The chemical problem at this site is how to bind a largely helical surface on which arginines, carboxylates, neutral polar groups and aliphatic side chains lie close together. The target is a thiamine-binding protein domain-containing protein from the PVC group, possibly just one domain of it, and the binder is an antibody Fv, numbered sequentially along each chain. Every structure and effect here is computed, and no binding has been measured.

Target sequence: MIIQAEVSFYPLRTEAVGIEVNRFLTSLRQSGLQVQTGSMSSRITGELAEVFAALTDAFSEVAVHSEGVLVVKASNACPPAGD

Starting Fv: VH: QVQLQESGPGLVKPSETLSLTCTVSGGSISRGAYYWGWIRQPPGKGLEWIGSINKKRNTNYNPSLKSRVTISVDTSKNQFSLKMNSMTAADTAVYYCARDEEWFNLDSDSPLGSSIEYWGQGTLVTVSS VL: QSALTQPPSVSGAPGQRVAISCTGSSANIGAGNYVHWYQQLPRTAPKLLIYGNSVRQSGVPDRFSGSQSGTSASLVITGLQPEDEADYFCQSYDNSLKANVFGTGTKVTVL

Predicted structure:
Amino acid sequence: MIIQAEVSFYPLRTEAVGIEVNRFLTSLRQSGLQVQTGSMSSRITGELAEVFAALTDAFSEVAVHSEGVLVVKASNACPPAGD
Amino acid sequence: QVQLQESGPGLVKPSETLSLTCTVSGGSISRGAYYWGWIRQPPGKGLEWIGSINKKRNTNYNPSLKSRVTISVDTSKNQFSLKMNSMTAADTAVYYCARDEEWFNLDSDSPLGSSIEYWGQGTLVTVSS
Amino acid sequence: QSALTQPPSVSGAPGQRVAISCTGSSANIGAGNYVHWYQQLPRTAPKLLIYGNSVRQSGVPDRFSGSQSGTSASLVITGLQPEDEADYFCQSYDNSLKANVFGTGTKVTVL
Repeated sequence: MIIQAEVSFYPLRTEAVGIEVNRFLTSLRQSGLQVQTGSMSSRITGELAEVFAALTDAFSEVAVHSEGVLVVKASNACPPAGD
Repeated sequence: QVQLQESGPGLVKPSETLSLTCTVSGGSISRGAYYWGWIRQPPGKGLEWIGSINKKRNTNYNPSLKSRVTISVDTSKNQFSLKMNSMTAADTAVYYCARDEEWFNLDSDSPLGSSIEYWGQGTLVTVSS
Repeated sequence: QSALTQPPSVSGAPGQRVAISCTGSSANIGAGNYVHWYQQLPRTAPKLLIYGNSVRQSGVPDRFSGSQSGTSASLVITGLQPEDEADYFCQSYDNSLKANVFGTGTKVTVL
């Protein structure tokens, strides 16, 4: 099942916000999924289990270094790729 | 905490192949989005990055060494390895295995470099007759 | 001819401030590539000290700080302690060499 997810990661209690956001997004890209980074959030498209496995890995990676909040909006109602 | 230990011969004859293995403990190569790398340091000298590999077997090699180097991974043994062909006296060094974290400019998809988070203790490899 | 050049040595008395420069080029630090710093105590493996130009690795005292400007980077140690006597290496990625490159190394001596 192909889904689209809009994700935002908010590092907490760190002065290295940009670094921790980069760490999160870099981990997502290394999953091999299509990642589009916007100014306020990132968009991921892929197979349901792969998307959540990638999010699990990315969050686990940053959690070693800082606390944070991950917000995920996932939908299976997305149009096919082309956006 | 992740720990890394190099193993292999301390002496290699000229023109022969170096083979080193790094055993990872306190973490798993098959987990996360890390690269597993090799760095060397000639005695009393600076550091040279050799290359790295991830759990999916994607490799990065220093182009100056790429023709002689193969890095491999065995996730079932939680190990990764370095092979370096055609060894010479100039290759005498302490060899470190490491866990690397890569950084990218996500807008331009260009590299920002790697940070080398965890290092093994190193193993001296001497190339001598 | 190294891609990243450091002074061979710096020294200071306990409690003083020392700074270590790392001079690069438009192909590495000047391209916006991150600078990382490593401490190597005598007869030991290097240890990550600072990553992403200025972020201290966990367990590193706050007397260590890093910065980057233009084609260069700097590691500053304030309140110098005897245990800070070590070799220090900067590291970045060089776009021309297509490799991670290390600086020439700086020996810090505590007087």

In the starting model, CDR-H3 lies along the target helix that carries I19, N22, R23, L25, T26 and R29. CDR-H1 meets target S27, Q30 and E61, and the light chain covers target I19. Each design is made from the incumbent, the best design so far, and compared with it.

Heavy E117Y replaces a CDR-H3 glutamate that grazes target H65. The change is predicted to be neutral for binding. The tyrosine finds no lasting partner. Elsewhere, heavy R31 and R99 form salt bridges with target D57 and E61, while heavy K55 and K56 lose polar contacts, so gains and losses may cancel.

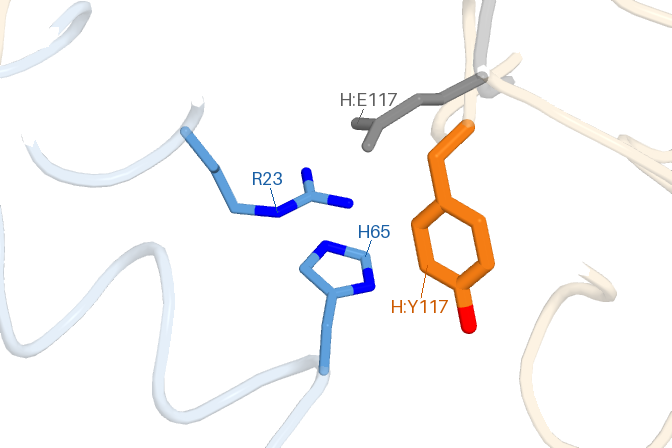
Heavy E117Y with target R23 and H65, showing the old side chain in gray, the new in orange and the target's residues in blue. These views use one predicted model apiece and draw its polar contacts as dashes; some don't hold up in repeat predictions, and the text doesn't count them.

Heavy R31P alters a CDR-H1 residue that brushes target S60, and light Y51R alters a framework tyrosine that packs on target I19 and R23 and hydrogen-bonds to the latter. With both, predicted affinity falls sharply. The model cannot place the Fv reliably. An arginine facing target R23 could be repelled, and proline could distort the loop.

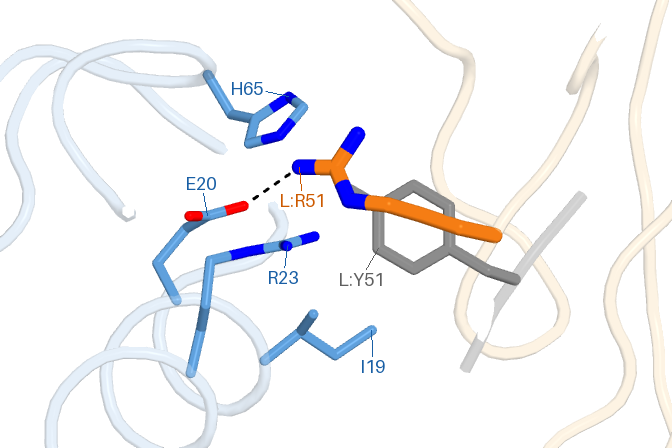
Light Y51R with target I19, E20, R23 and H65.

Heavy Y35W, in CDR-H1, and E102R, in CDR-H3, change residues at the fringe of target Q30, the glutamate also skimming target T26. When they are introduced, the modelled complex is about as tight as before. The tryptophan hydrogen-bonds to target Q30, but the arginine stays peripheral, which may explain why the charge reversal is tolerated.

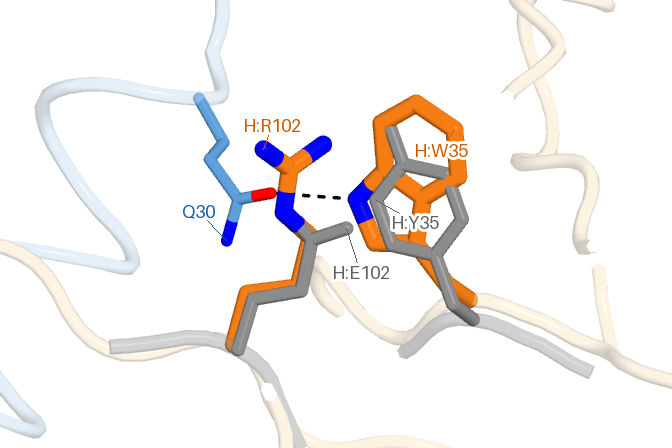
Heavy E102R and Y35W with target Q30.

Heavy S114T, at a CDR-H3 position with no stable target contact, is paired with E117Y, again replacing the glutamate near target H65. Built from the incumbent, this variant is predicted to be neither a stronger nor a weaker binder. The threonine also lacks a partner, while the tyrosine now packs on target V64 and H65. The same exchange of polar contacts recurs, and the extra packing at this edge seems to add little.

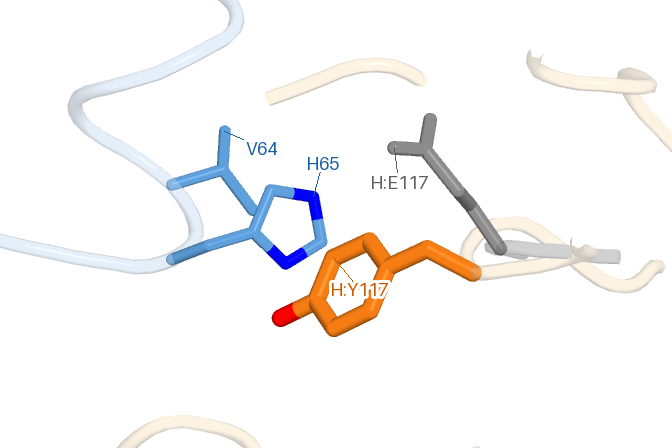
Heavy E117Y with target V64 and H65, the old binder overlaid on the new pose.

Heavy A33R replaces a CDR-H1 alanine resting on target S27 and Q30. Heavy F104L replaces a CDR-H3 ring that packs on target T26, at a position whose backbone hydrogen-bonds to target N22. Following these mutations, the complex shows improved predicted binding, and both are carried forward. The arginine extends the packing to target S31 and forms a salt bridge with target D57, which heavy K55 gives up. The leucine keeps the phenylalanine's contacts. Greater reach at heavy 33 is a plausible cause, but the leucine may also contribute.

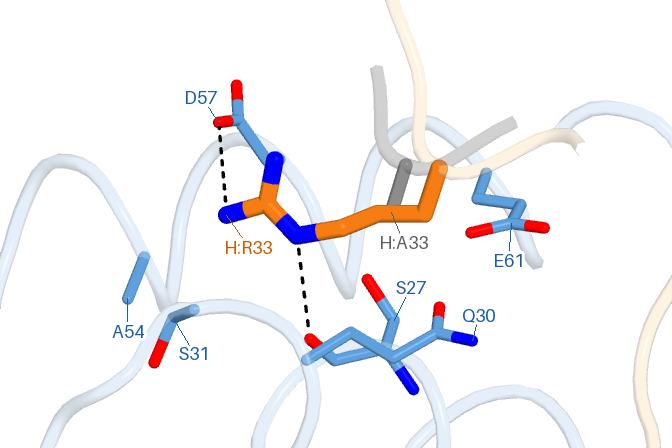
Heavy A33R with target S27, Q30, S31, A54, D57 and E61.

Heavy R33K changes that arginine on target S27, Q30, S31 and D57, while heavy D109R changes a CDR-H3 aspartate salt-bridged to target R29. The pair is predicted to hurt binding. The lysine loses target S31 and D57, and the new arginine puts a positive charge beside target R29. Either the lost contacts or the repulsion could be responsible.

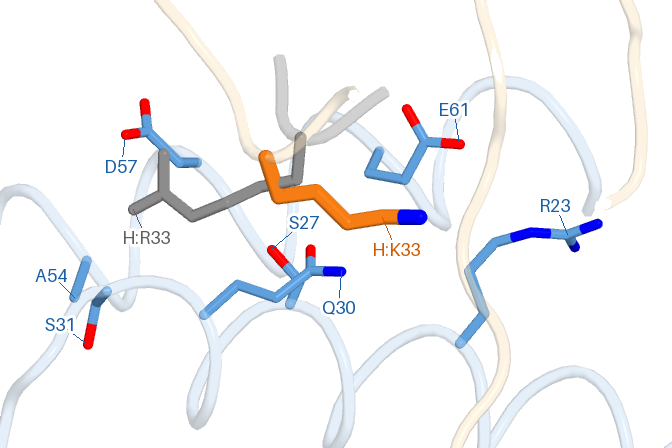
Heavy R33K with target R23, S27, Q30, S31, A54, D57 and E61.

Heavy D109W, made alone, replaces the same aspartate, which both packs and pairs with target R29. With it, predicted affinity rises, and this design becomes the incumbent. The indole spans target L25 and R29 on the helix and V35 and T37 on the strand. The backbone of heavy L106 also switches its hydrogen bond from target R29 to T37. Covering this partly nonpolar patch is probably worth more than the salt bridge, since an ion pair must compete with water.

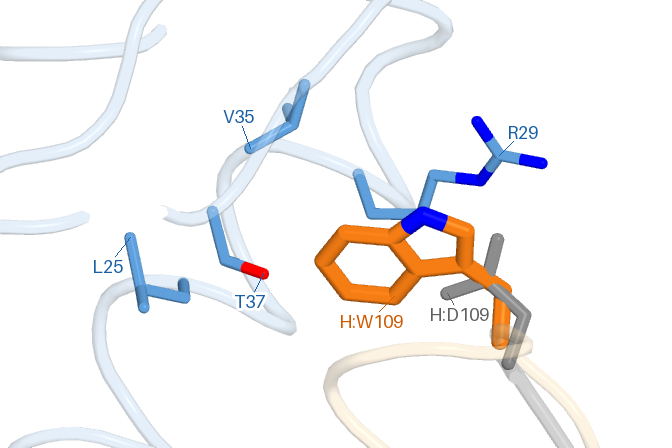
Heavy D109W with target L25, R29, V35 and T37.

Heavy Y34H changes a CDR-H1 tyrosine in slight contact with target E61, and heavy E101Y changes a CDR-H3 glutamate that packs and forms a salt bridge with target R23. When these are introduced, the complex is predicted to be much weaker. No dependable pose emerges. Leaving target R23 without its counter-charge is a likely cost, though the histidine cannot be ruled out.

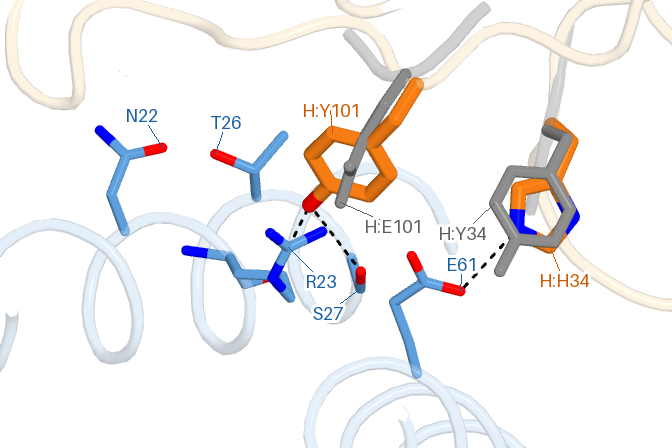
Heavy E101Y and Y34H with target N22, R23, T26, S27 and E61.

Heavy E102D shortens a glutamate that now hydrogen-bonds to target Q30. Heavy L104A trims the leucine that packs on target T26 and makes backbone hydrogen bonds to target N22 and T26. Against the incumbent, this variant is predicted to be by far the weaker binder, and its placement is uncertain. Arginine was tolerated at heavy 102 in an earlier background, so suspicion leans toward the lost leucine packing.

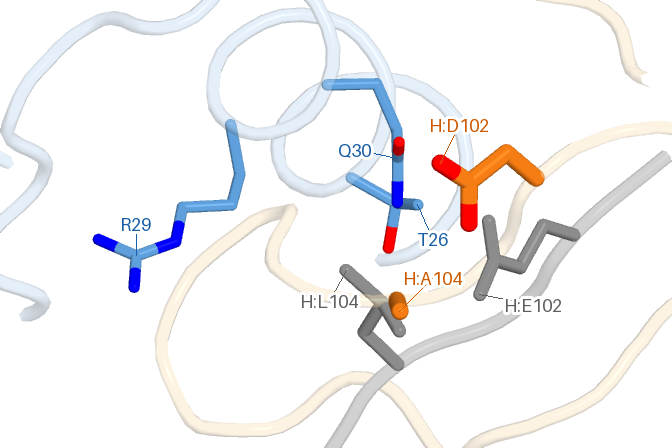
Heavy L104A and E102D with target T26, R29 and Q30, the variant overlaid on the earlier design's pose.

Heavy L106F enlarges a CDR-H3 leucine that packs on target N22 and L25 and hydrogen-bonds through its backbone to target T37. Following this mutation, the complex shows impaired predicted binding. The ring still meets target N22 and L25, but the bond to T37 disappears, and a new one from light Y34 to target N22 does not compensate. A flat, rigid ring may fit here less well than a branched chain.

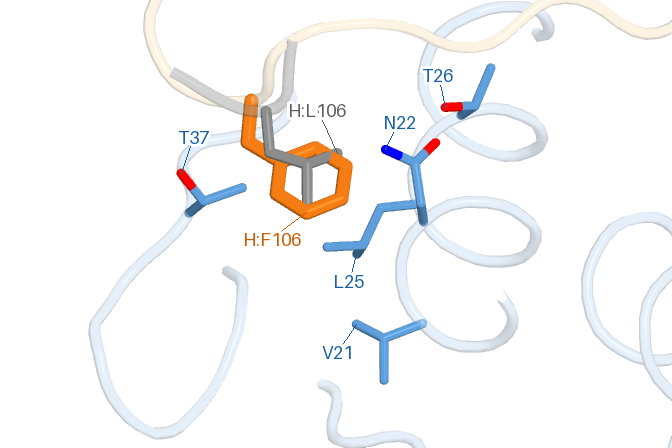
Heavy L106F with target V21, N22, L25, T26 and T37.

Heavy W103L replaces the CDR-H3 tryptophan on target I19, N22 and R23, and heavy W109R replaces the one on target L25, R29, V35 and T37. The double change is predicted to hurt binding severely. The model settles on no trustworthy arrangement. Both substitutions give up a broad aromatic surface, and the arginine may also repel target R29, but their shares cannot be separated.

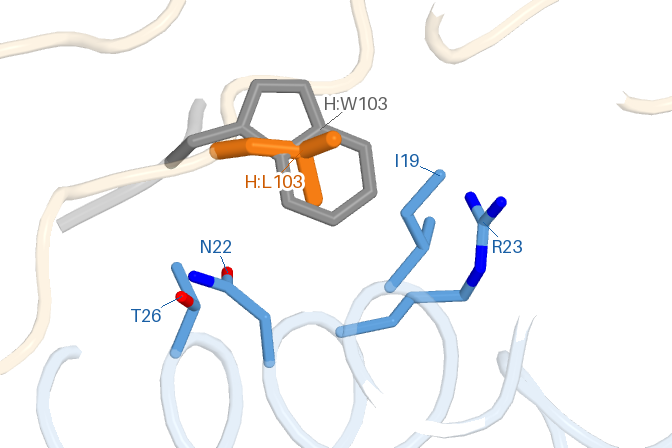
Heavy W103L with target I19, N22, R23 and T26.

Heavy G32Q adds a side chain in CDR-H1 where glycine just reaches target E61, and heavy L106Y replaces the leucine on target N22, L25 and T37. With these mutations, predicted affinity falls. The glutamine has no consistent contact, and heavy K56 loses its hydrogen bond to the target S31 backbone. The tyrosine packs on all the leucine's partners and keeps the backbone bond to target T37. The glutamine clouds the comparison, but ring shape would explain both aromatic results better than loss of that bond.

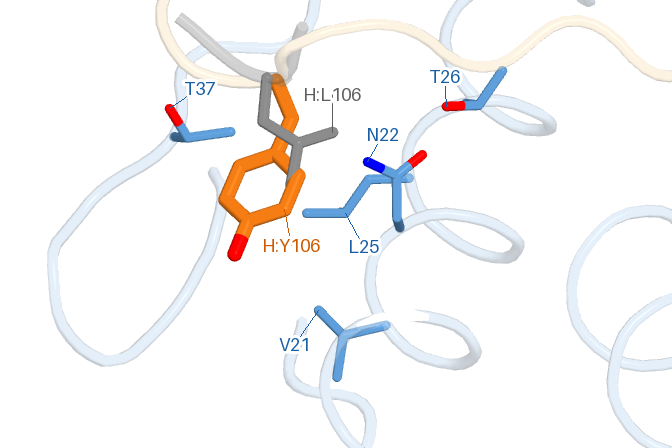
Heavy L106Y with target V21, N22, L25, T26 and T37.

Heavy K56R changes the CDR-H2 lysine bonded to the target S31 backbone, and heavy W109D restores aspartate in place of the indole on target L25, R29, V35 and T37. When both are introduced, the modelled complex is weaker. The arginine keeps the lysine's bond and adds packing on target S31. The aspartate regains its salt bridge to target R29 but leaves L25, V35 and T37. This mirrors the isolated D109W result, making the missing indole the likely cause.

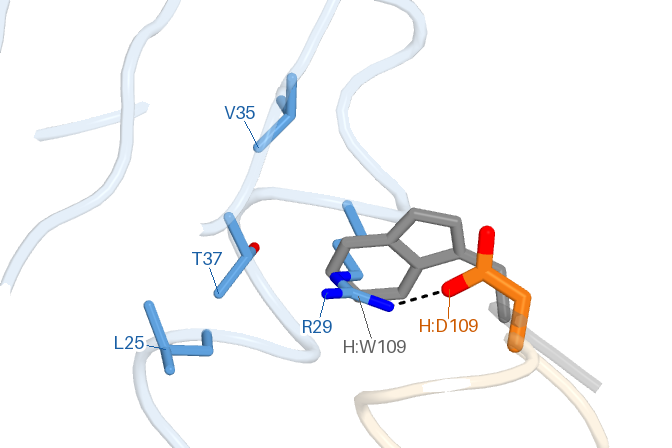
Heavy W109D with target L25, R29, V35 and T37.

Heavy R33N replaces an arginine that in the incumbent packs on target Q30, S31 and E61, with a backbone hydrogen bond to E61. Light Y51F removes the hydroxyl from the tyrosine that packs on target I19 and bonds to target R23. This variant is predicted to be neither stronger nor weaker than the incumbent, which stays. The asparagine hydrogen-bonds to target S27 and S31 and keeps the Q30 packing and the backbone bond. The phenylalanine retains only target I19. Unless opposing effects cancel, neither the charge at heavy 33 nor the hydroxyl at light 51 is essential.

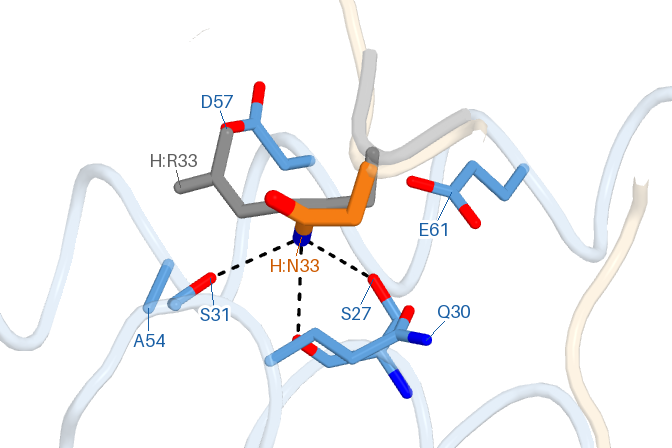
Heavy R33N with target S27, Q30, S31, A54, D57 and E61.

Heavy L106K puts a charge in place of the leucine on target N22, L25 and T37, and light Y51H shrinks the ring on target I19 and R23. Following these mutations, the complex shows greatly impaired predicted binding. The lysine keeps target L25 and the backbone bond to T37 but loses N22, and the histidine only skims target I19 and R23. Both sites probably prefer less polar packing.

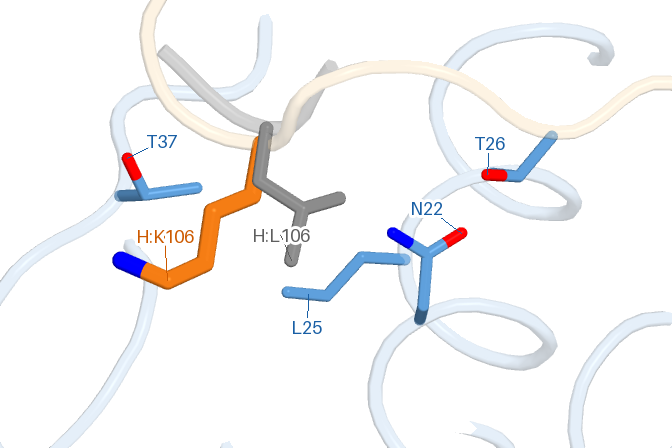
Heavy L106K with target N22, L25, T26 and T37.

Heavy R33A and L104F return to the starting residues, replacing the arginine on target Q30, S31 and E61 and the leucine on target N22 and T26. The change is predicted to hurt binding greatly. The alanine touches only target S27 and Q30. The phenylalanine adds packing on target Q30 but lacks the backbone bond to T26, and heavy W109 slips off target V35. The reverted pair evidently matters alongside the tryptophan, perhaps by helping to seat it, though neither member is isolated.

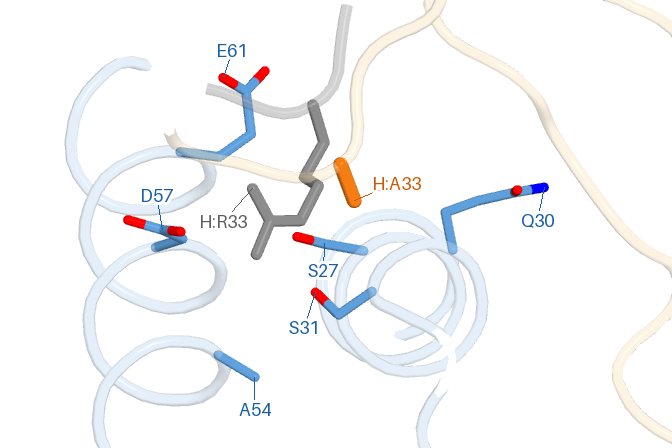
Heavy R33A with target S27, Q30, S31, A54, D57 and E61.

Heavy D107E lengthens a CDR-H3 aspartate at the edge of target T37, and light Y51W enlarges the tyrosine on target I19 and R23. With these, predicted affinity drops steeply. The Fv has no reliable position in the model. The indole may be too bulky here, or the longer acid may disturb CDR-H3.

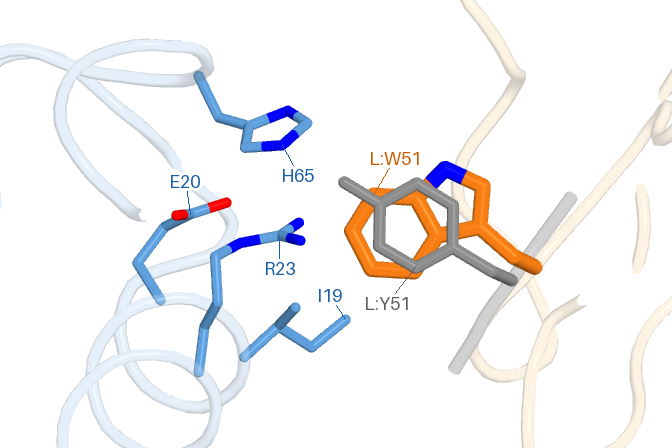
Light Y51W with target I19, E20, R23 and H65.

Heavy G32A adds a methyl group to the glycine that grazes target E61, and heavy E117D shortens a glutamate now without a stable target contact. When they are introduced, the modelled complex is tighter, and both are kept. The alanine lightly touches target Q30 and S31, and the aspartate has no steady partner, so direct contacts do not explain the gain. A shift in the loops may: heavy R31 gains a salt bridge to target E61, the heavy R33 backbone bonds to target Q30, and heavy D107 bonds to target T37. Meanwhile heavy K56 and L104 lose their bonds to target S31 and T26, respectively.

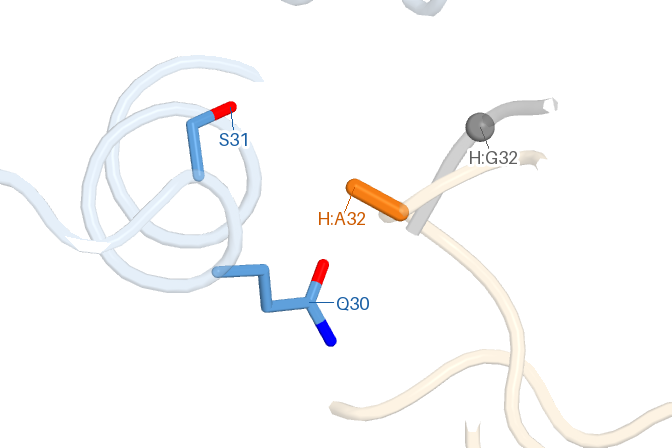
Heavy G32A with target Q30 and S31, the old binder overlaid on the new pose.

This design is the best overall, carrying heavy G32A, A33R, F104L, D109W and E117D. It is predicted to bind far better than the starting Fv, and its interface is modelled with confidence.

Final Fv: VH: QVQLQESGPGLVKPSETLSLTCTVSGGSISRARYYWGWIRQPPGKGLEWIGSINKKRNTNYNPSLKSRVTISVDTSKNQFSLKMNSMTAADTAVYYCARDEEWLNLDSWSPLGSSIDYWGQGTLVTVSS VL: QSALTQPPSVSGAPGQRVAISCTGSSANIGAGNYVHWYQQLPRTAPKLLIYGNSVRQSGVPDRFSGSQSGTSASLVITGLQPEDEADYFCQSYDNSLKANVFGTGTKVTVL

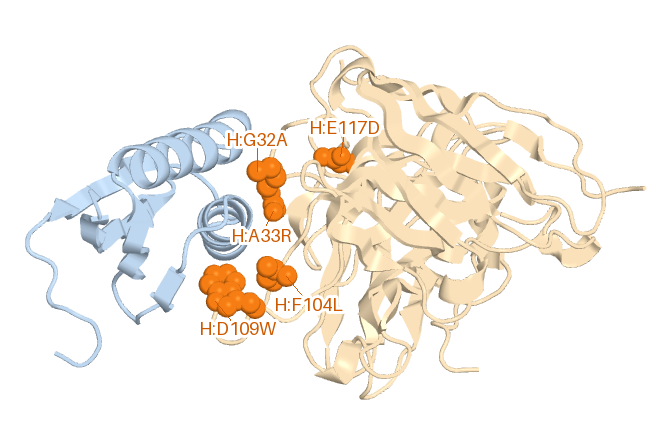
The whole final complex, with the target pale blue, the binder pale orange and side chains that differ from the start as orange spheres.

The predictions favor close, mostly nonpolar packing by CDR-H3 along the target helix and onto the strand. The clearest preferences are tryptophan at heavy 109, over target L25, R29, V35 and T37, and leucine at heavy 106, against target N22 and L25. Evidence from paired mutations also supports tryptophan at heavy 103, leucine at heavy 104 on target T26, and tyrosine or phenylalanine at light 51 on target I19.

Around that core, the models favor an acid at heavy 101 facing target R23 and a hydrogen-bonding side chain at heavy 33, near target Q30. Arginine and asparagine both serve there, and the arginine need not form a salt bridge: in the best design it even sits near target R23. Alanine at heavy 32 with aspartate at heavy 117 is favored as a pair.

The predictions argue against aromatic rings at heavy 106 and against trading the heavy 109 indole for a charged group. With less certainty, because other mutations came along, they also disfavor lysine at heavy 106, alanine at heavy 104, lysine or alanine at heavy 33, and arginine, histidine or tryptophan at light 51.